The starting design is a 75-residue helical minibinder modelled against a RidA family protein from Alphaproteobacteria. It rests mainly on its first two helices, which lie across a patch of the target's loops and short helical stretches.

Target sequence: MSDHRQINPPGFEGYVDDWQMSPGLVANGFLFLTGMTGHFADKPGAPPTPEDQARIAFERVAAVLEEAGCGWSDVVEMTSYHVDIHETLPSFRTVRARVVTQPFPAWTAIGVAALATPGVMHEVRVVARVPDTAPYDHARDV

Starting binder sequence: SRRRFDDVDDLTPEEFAELAEAARALRRQIVEQAGGRLSEEEIRAILRFEFRMYFGDRGGSLAAFQKFFARVFDQ

Backbone model:
């Protein structure tokens, strides 16, 4: 039995199936998330603005946190990657401020030339501590 | 929080048409952003990966998605 527990919310199957990545992985009481991006707009045919991409990326982070029994207050470290950082970081900070809670995570924001998928302007990776009372899916006991 | 569905046939014709147009619009976006540098196989892989999450956000299961995707792009 693996010492690690994969966290895979519905809709996130492509991370595992196509890219050999875990949306989240629990090890030694900590949840490690893959970098999340926001390629989609809510409106058909409208490419997401960088601000929309930030919102969607944080929604994807939240989905993994929730699946693992974590909330934003459990996030201890955040690394974010930004194309055109001086232009895109201000709205990213506004979006981020709506989701992060005390105690605030350690945070590094880095400007990059590009991210893996064309058109992506933000990527967010977090580490969270799994609460002792969080649901935990051991092997089936019953 | 969107309603859940496990069968593509649970979508109304309007819902199906809206999702199909969103999928085709996403494909056009990927092709444009790629600038001719991606194969058809790579475009399809990115499209499938990205639209699966969009589809799931709208309540669709993996099973419903597989049938939806085939219906829109494999015919």
């Amino acid at each position: 039995m693996s010492d690690h527990r994969q966290i895979n919310p519905p809709g996130f199957e492509g991370y595992v199936d196509d890219w050999q990545m875990s949306p989240g992985l629990v090890a030694n009481g900590f949840l490690f998330l893959t970098g999340m991006t926001g390629h989609f707009a809510d409106k058909p045919g409208a490419p997401p603005t960088p601000e929309d991409q930030a919102r969607i990326a944080f929604e994807r982070v939240a989905a993994v946190l929730e699946e693992a029994g974590c909330g934003w207050s459990d996030v201890v470290e955040m690394t974010s990657y930004h194309v055109d950082i001086h232009e895109t970081l201000p709205s990213f900070r506004t979006v981020r401020a709506r989701v992060v809670t005390q105690p605030f995570p350690a945070w590094t924001a880095i400007g990059v030339a590009a991210l893996a998928t064309p058109g992506v302007m933000h990527e967010v990776r977090v580490v969270a501590r799994v609460p002792d009372t969080a649901p935990y899916d051991h092997a089936r006991d019953v | 929080s969107r309603r859940r569905f496990d069968d593509v046939d649970d979508l109304t014709p309007e819902e199906f048409a809206e999702l199909a147009e969103a999928a085709r619009a996403l494909r056009r976006q990927i092709v444009e952003q790629a600038g001719g540098r991606l194969s058809e196989e790579e475009i399809r892989a990115i499209l499938r990966f990205e639209f699966r999450m969009y589809f799931g956000d709208r309540g669709g299961s993996l099973a419903a998605f597989q049938k939806f995707f085939a219906r829109v792009f494999d015919q």

On binder helix 1, Ala22, Ala25, Leu26, Gln29 and Gln33 run along the target's Phe40, Pro44, Pro47 and Pro118. On helix 2, Phe49 and Met53 flank the target's Tyr15, Glu50 and Tyr54 lean on its Phe40, and Arg48 and Arg52 form salt bridges with its Asp18 and Glu13. All structures and binding effects described here are predicted by computation, and none is measured in the laboratory. Each design is compared with the parent sequence, the best one up to that point.

The first design changes isoleucine 46 to leucine and glutamate 50 to alanine, and scores below the parent sequence. Before the mutations, both on helix 2, Ile46 grazes the target's Thr117 and Glu50 lies against its Phe40. Afterwards the binder has no reliably predicted placement, so there are no new contacts to interpret, and either mutation could be responsible.

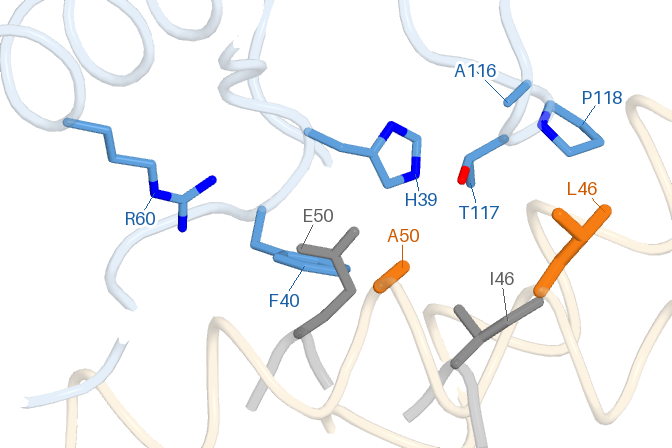
Isoleucine 46 to leucine and glutamate 50 to alanine near the target's His39, Phe40, Arg60 and Thr117, with old side chains gray, new ones orange and target residues blue. Here and below, any dashes link polar atoms that lie close in one sampled model; only those that persist from model to model count as bonds in the text.

Glutamine 33 to alanine, with glycine 56 to alanine, scores above the parent sequence. Ala33 keeps the contact that glutamine makes with the target's Pro118, and Ala56 brushes its Pro10 and Gly11, where glycine has no stable contact. A methyl group may suit the nonpolar proline ring, and alanine generally stabilizes a helix better than glycine. Their contributions cannot be separated, and both enter the parent sequence.

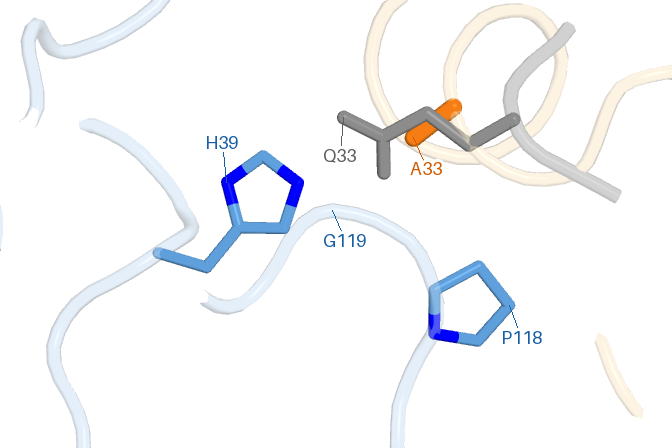
Glutamine 33 to alanine, with the target's His39, Pro118 and Gly119.

Leucine 19 to phenylalanine and glutamine 29 to phenylalanine together score above the parent sequence. Position 19 makes no lasting target contact in either form. Gln29 only skims the target loop around Pro47, whereas Phe29 settles against the target's His39, Pro48 and Gly119. The binder's Glu50 also reaches His39, while its Ala25 leaves the target's Pro44. An aromatic ring bridging two target loops is a plausible explanation, though it is not tested alone. Both mutations are carried forward.

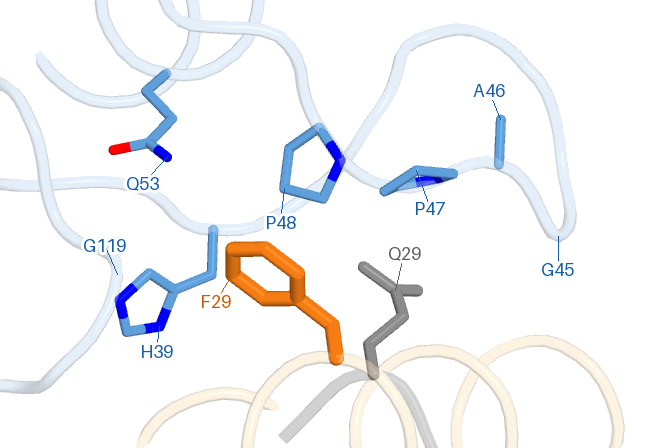
Glutamine 29 to phenylalanine, with the target's His39, Pro47, Pro48 and Gly119.

With leucine 38 to phenylalanine and tyrosine 54 to valine, the design scores about level with the parent sequence. Position 38, in a binder loop, still meets the target's Pro118, and position 54 still meets its Phe40. These contacts appear to tolerate nonpolar side chains of different sizes, unless the two effects cancel. Neither mutation is kept.

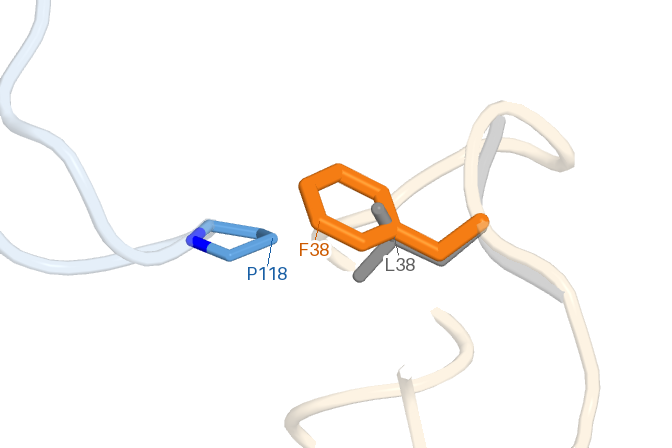
Leucine 38 to phenylalanine beside the target's Pro118.

Changing leucine 26 to arginine and alanine 56 to leucine gives a design that scores far below the parent sequence. Arg26 keeps leucine's contact with the target's Phe40 and adds a hydrogen bond to the backbone of its His39, while Leu56 makes only glancing contact. The binder shifts, and its Arg52 abandons the target's Gly11 and Glu13 to pair with Asp18. A charge beside the phenyl ring or extra bulk at position 56 could cause the displacement.

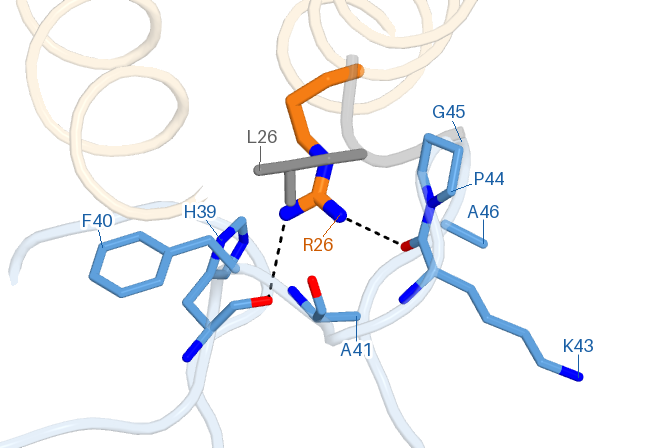
Leucine 26 to arginine, with the target's His39, Phe40 and Pro44.

Methionine 53 to glutamine, on its own, scores below the parent sequence. Met53 lies against the target's Phe12, Tyr15 and Arg60. Glutamine gains a hydrogen bond to Arg60 but loses Tyr15, which suggests that nonpolar contact with the aromatic rings is worth more here than the polar bond.

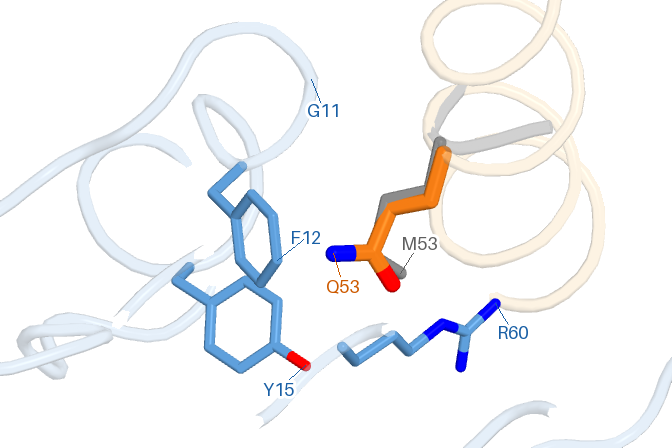
Methionine 53 to glutamine, with the target's Phe12, Tyr15 and Arg60.

The single mutation phenylalanine 49 to leucine scores above the parent sequence. Leucine touches the same target residues, Gly14, Tyr15 and Trp19, and the binder's Ile46 now reaches Trp19 too. The smaller side chain probably lets helix 2 seat better while keeping the site hydrophobic. Leu49 joins the parent sequence.

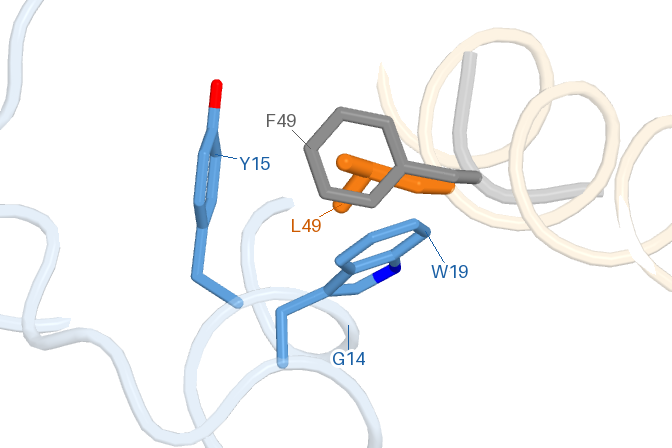
Phenylalanine 49 to leucine, with the target's Gly14, Tyr15 and Trp19.

A design combining alanine 25 to lysine with glutamate 50 to aspartate scores below the parent sequence. Lys25 stays on the target's Gly45, and Asp50 preserves glutamate's hydrogen bond to the target's His39 and salt bridge with its Arg60. On helix 1, however, Leu26 loses the target's His39 and Phe29 loses its Gly119, so the cost may lie there.

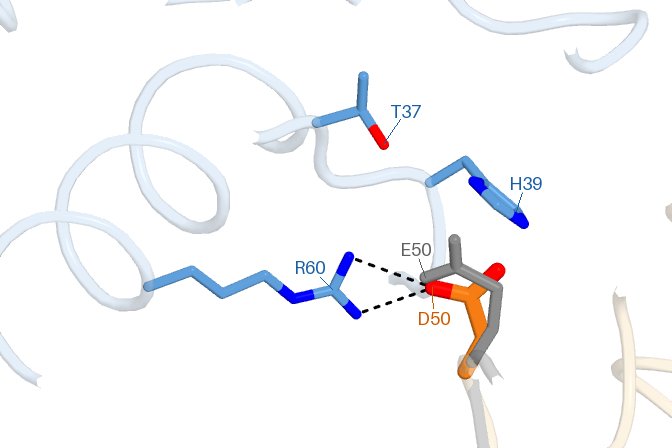
Glutamate 50 to aspartate, with the target's Thr37, His39 and Arg60.

Glutamate 21 to tyrosine, paired with phenylalanine 51 to isoleucine, scores below the parent sequence. Tyr21 turns a faint contact with the target's Pro44 and Gly45 into a firm one, but Ile51 hardly reaches its Phe40, which Phe51 meets squarely. Losing that pairing of rings may outweigh the gain at the edge.

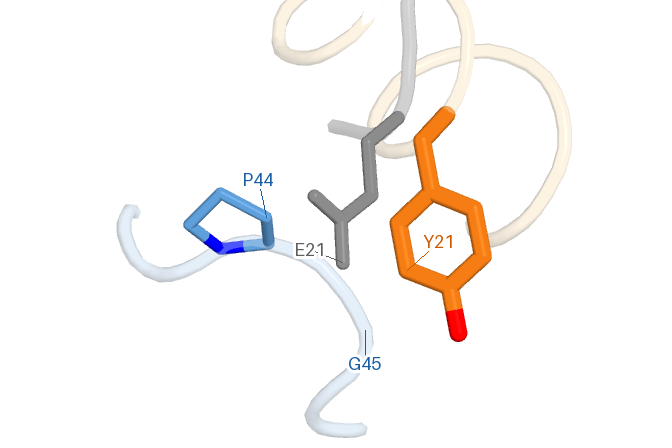
Glutamate 21 to tyrosine, with the target's Pro44 and Gly45.

When alanine 34 to leucine is made alone, the design scores below the parent sequence. Both side chains touch the target's Pro118, but with leucine the binder's Phe29 slides from the target's Pro48 and Gly119 to its Phe40, Ala46 and Pro47, and the binder's Leu26 loses the target's His39. The added bulk seems to push helix 1 out of position.

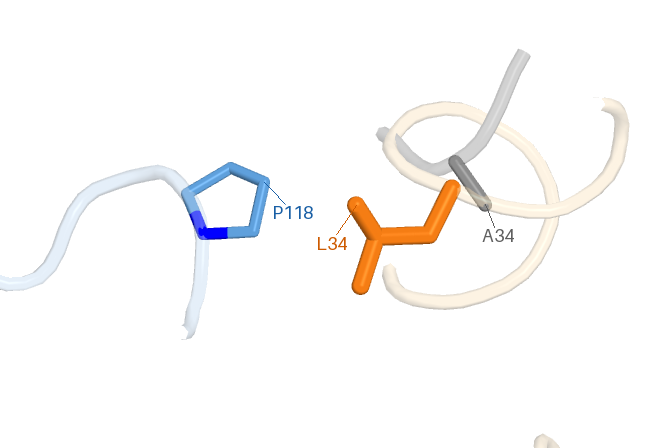
Alanine 34 to leucine beside the target's Pro118, with the old binder laid onto the new pose.

Arginine 37 to isoleucine plus leucine 49 to tryptophan scores far below the parent sequence. Loop position 37 has no consistent target contact either way. Trp49 still meets the target's Gly14, Tyr15 and Trp19, but the binder's Ile46 loses Trp19 and its Phe29 loses the target's Gly119. Crowding at position 49 would fit the preference for leucine over phenylalanine, although an indirect effect of Ile37 remains possible.

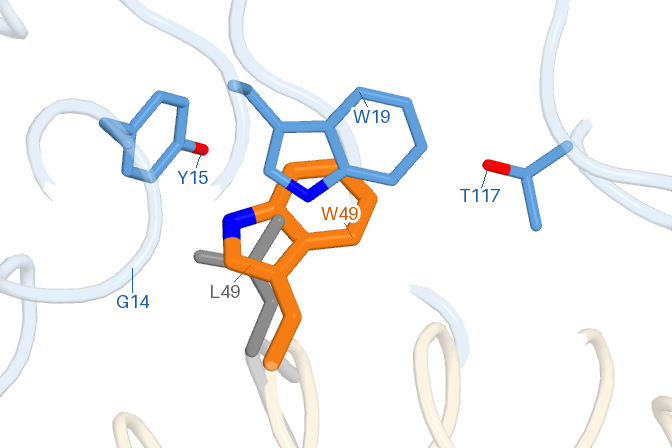
Leucine 49 to tryptophan, with the target's Gly14, Tyr15, Trp19 and Thr117.

Leucine 49 to aspartate also scores below the parent sequence. Leucine's contacts with the target's Gly14, Tyr15 and Trp19 disappear, as does the binder's Ile46 contact with Trp19. The new carboxylate sits near the target's Asp18, so charge repulsion probably adds to the loss of hydrophobic contact.

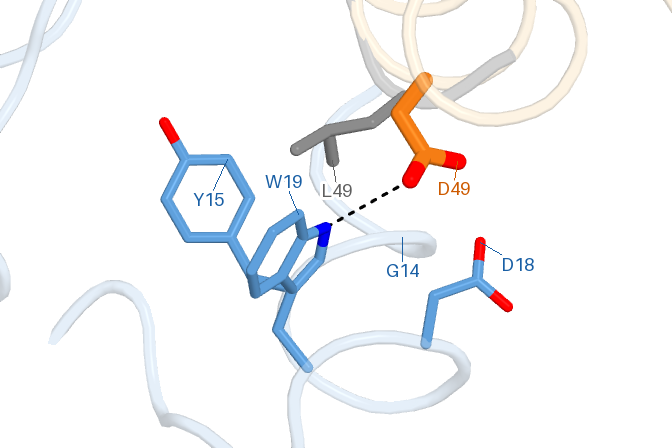
Leucine 49 to aspartate, with the target's Gly14, Tyr15, Asp18 and Trp19.

Tested by itself, alanine 25 to lysine scores below the parent sequence. Alanine fits against the target's Gly45, while lysine only brushes Pro44 and Gly45. The binder's Leu26 and Phe29 again lose the target's His39 and Gly119, respectively, and its Glu50 loses the hydrogen bond to His39. Lysine alone could therefore account for the earlier decline with Asp50, perhaps because a long side chain disturbs the seating of helix 1.

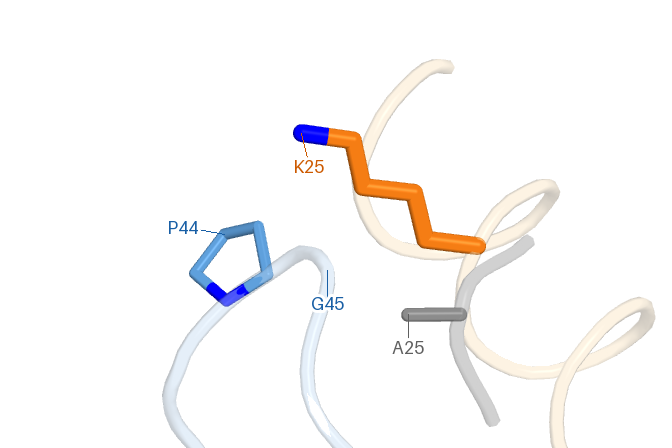
Alanine 25 to lysine, with the target's Pro44 and Gly45.

The design carrying leucine 49 to threonine and arginine 52 to tyrosine scores below the parent sequence. Thr49 keeps the target's Tyr15 and Trp19 and hydrogen bonds to the latter, but loses Gly14. Tyr52 lies against the target's Gly11 and Glu13 without arginine's salt bridge. Reduced nonpolar contact, the missing charge pair or both may be responsible.

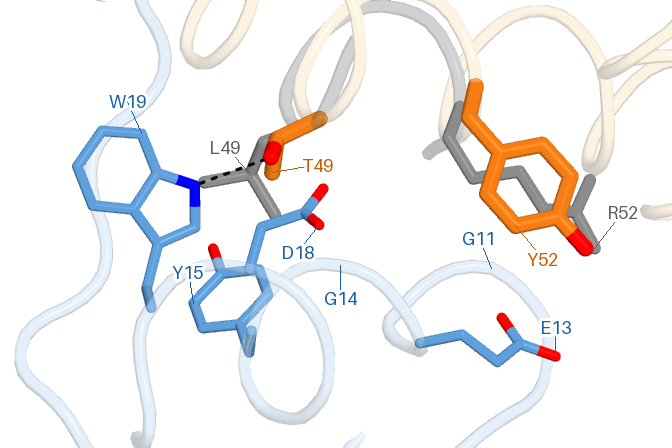
Leucine 49 to threonine and arginine 52 to tyrosine, with the target's Glu13, Gly14, Tyr15 and Trp19.

Alanine 33 to tyrosine together with leucine 38 to tryptophan scores below the parent sequence. Both keep the target's Pro118, and Tyr33 adds its Gly119. Meanwhile the binder's Ala34, Phe29 and Ile46 lose the target's Pro118, Pro48 and Thr117, respectively. The two large rings may crowd their neighbors away from the surface.

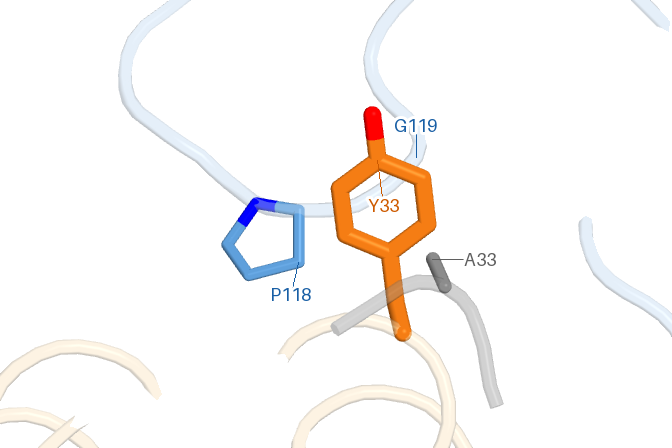
Alanine 33 to tyrosine, with the target's Pro118 and Gly119.

Mutating phenylalanine 29 to leucine and arginine 52 to tyrosine yields a design that scores far below the parent sequence. Leu29 gives up the target's His39, Pro48 and Gly119 for its Gly45, Ala46 and Pro47. Tyr52 replaces the salt bridge to the target's Glu13 with a hydrogen bond. The drop is larger than in the other Tyr52 design, which hints that the ring at position 29 matters, though neither design isolates a mutation.

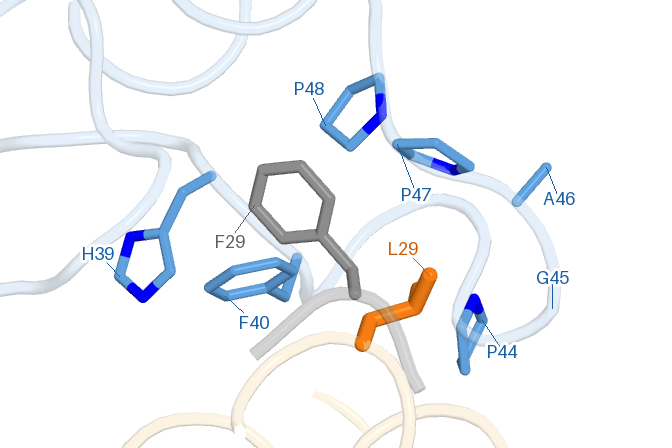
Phenylalanine 29 to leucine, with the target's His39, Gly45, Ala46, Pro47 and Pro48.

Leucine 49 to glutamine, combined with alanine 56 to glycine, scores far below the parent sequence. Gln49 hydrogen bonds to the backbone of the target's Gly14 and keeps Tyr15, but loses Trp19. Gly56 gives up alanine's light touch on the target's Pro10 and Gly11. A polar group at an aromatic site and a more flexible helix could both contribute.

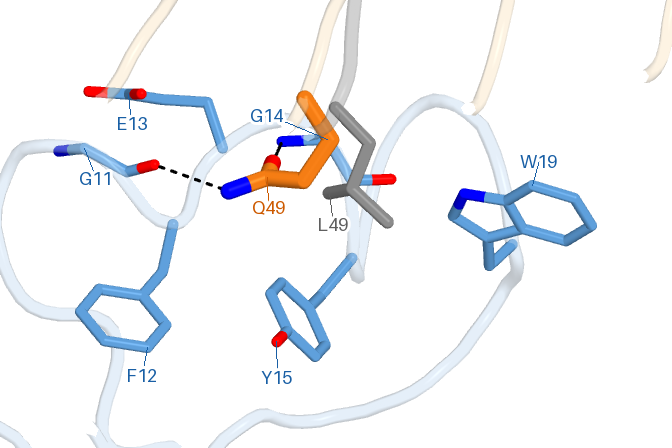
Leucine 49 to glutamine, with the target's Gly14, Tyr15 and Trp19.

Aspartate 57 to alanine scores about the same as the parent sequence and is not adopted. Neither side chain holds a contact with the target, which probably explains the tolerance. The binder's Glu50 loses its hydrogen bond to the target's His39 with no evident penalty, so that bond may be dispensable.

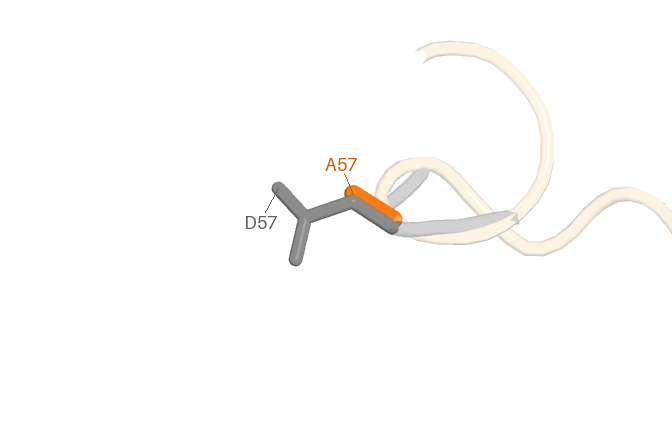
Aspartate 57 to alanine, with no target residue close enough to be drawn.

With alanine 25 to tyrosine and tyrosine 54 to valine, the design scores below the parent sequence. Tyr25 adds the target's Pro44 to alanine's contact with Gly45, and Val54 stays on the target's Phe40. The binder's Phe29 loses the target's Gly119, as it does with Lys25. Since Val54 appears earlier in a neutral design, bulk at position 25 is the likelier cause.

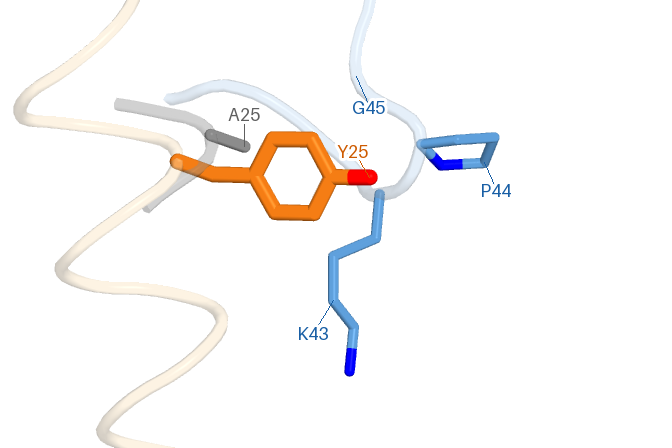
Alanine 25 to tyrosine, with the target's Lys43, Pro44 and Gly45.

The best design overall carries leucine 19 to phenylalanine, glutamine 29 to phenylalanine, glutamine 33 to alanine, phenylalanine 49 to leucine and glycine 56 to alanine. It scores far above the starting design, and its interface is predicted with confidence.

Final binder sequence: SRRRFDDVDDLTPEEFAEFAEAARALRRFIVEAAGGRLSEEEIRAILRLEFRMYFADRGGSLAAFQKFFARVFDQ

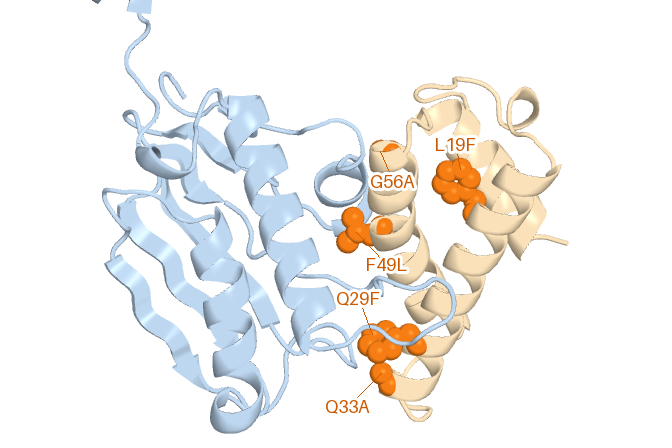
The final complex, with the target pale blue, the binder pale orange and side chains that differ from the start shown as orange spheres.

Against this target, the predictions favor nonpolar side chains of well-matched size. On binder helix 1, they favor an aromatic ring at position 29 between the target's His39, Pro48 and Gly119, leucine at 26 against its Phe40, and alanines at 25, 33 and 34, facing its Gly45 and Pro118. On helix 2, they favor leucine at 49 against the target's Tyr15 and Trp19, and methionine at 53 against its Phe12 and Tyr15. Designs that score well also keep Ile46, Phe51 and Ala56, along with Glu50 and Arg52 opposite the target's Arg60 and Glu13, though none of these is tested alone. The predictions disfavor bulk at the alanine positions, large rings or negative charge at 49, and trading hydrophobic contact at 49 or 53 for a hydrogen bond.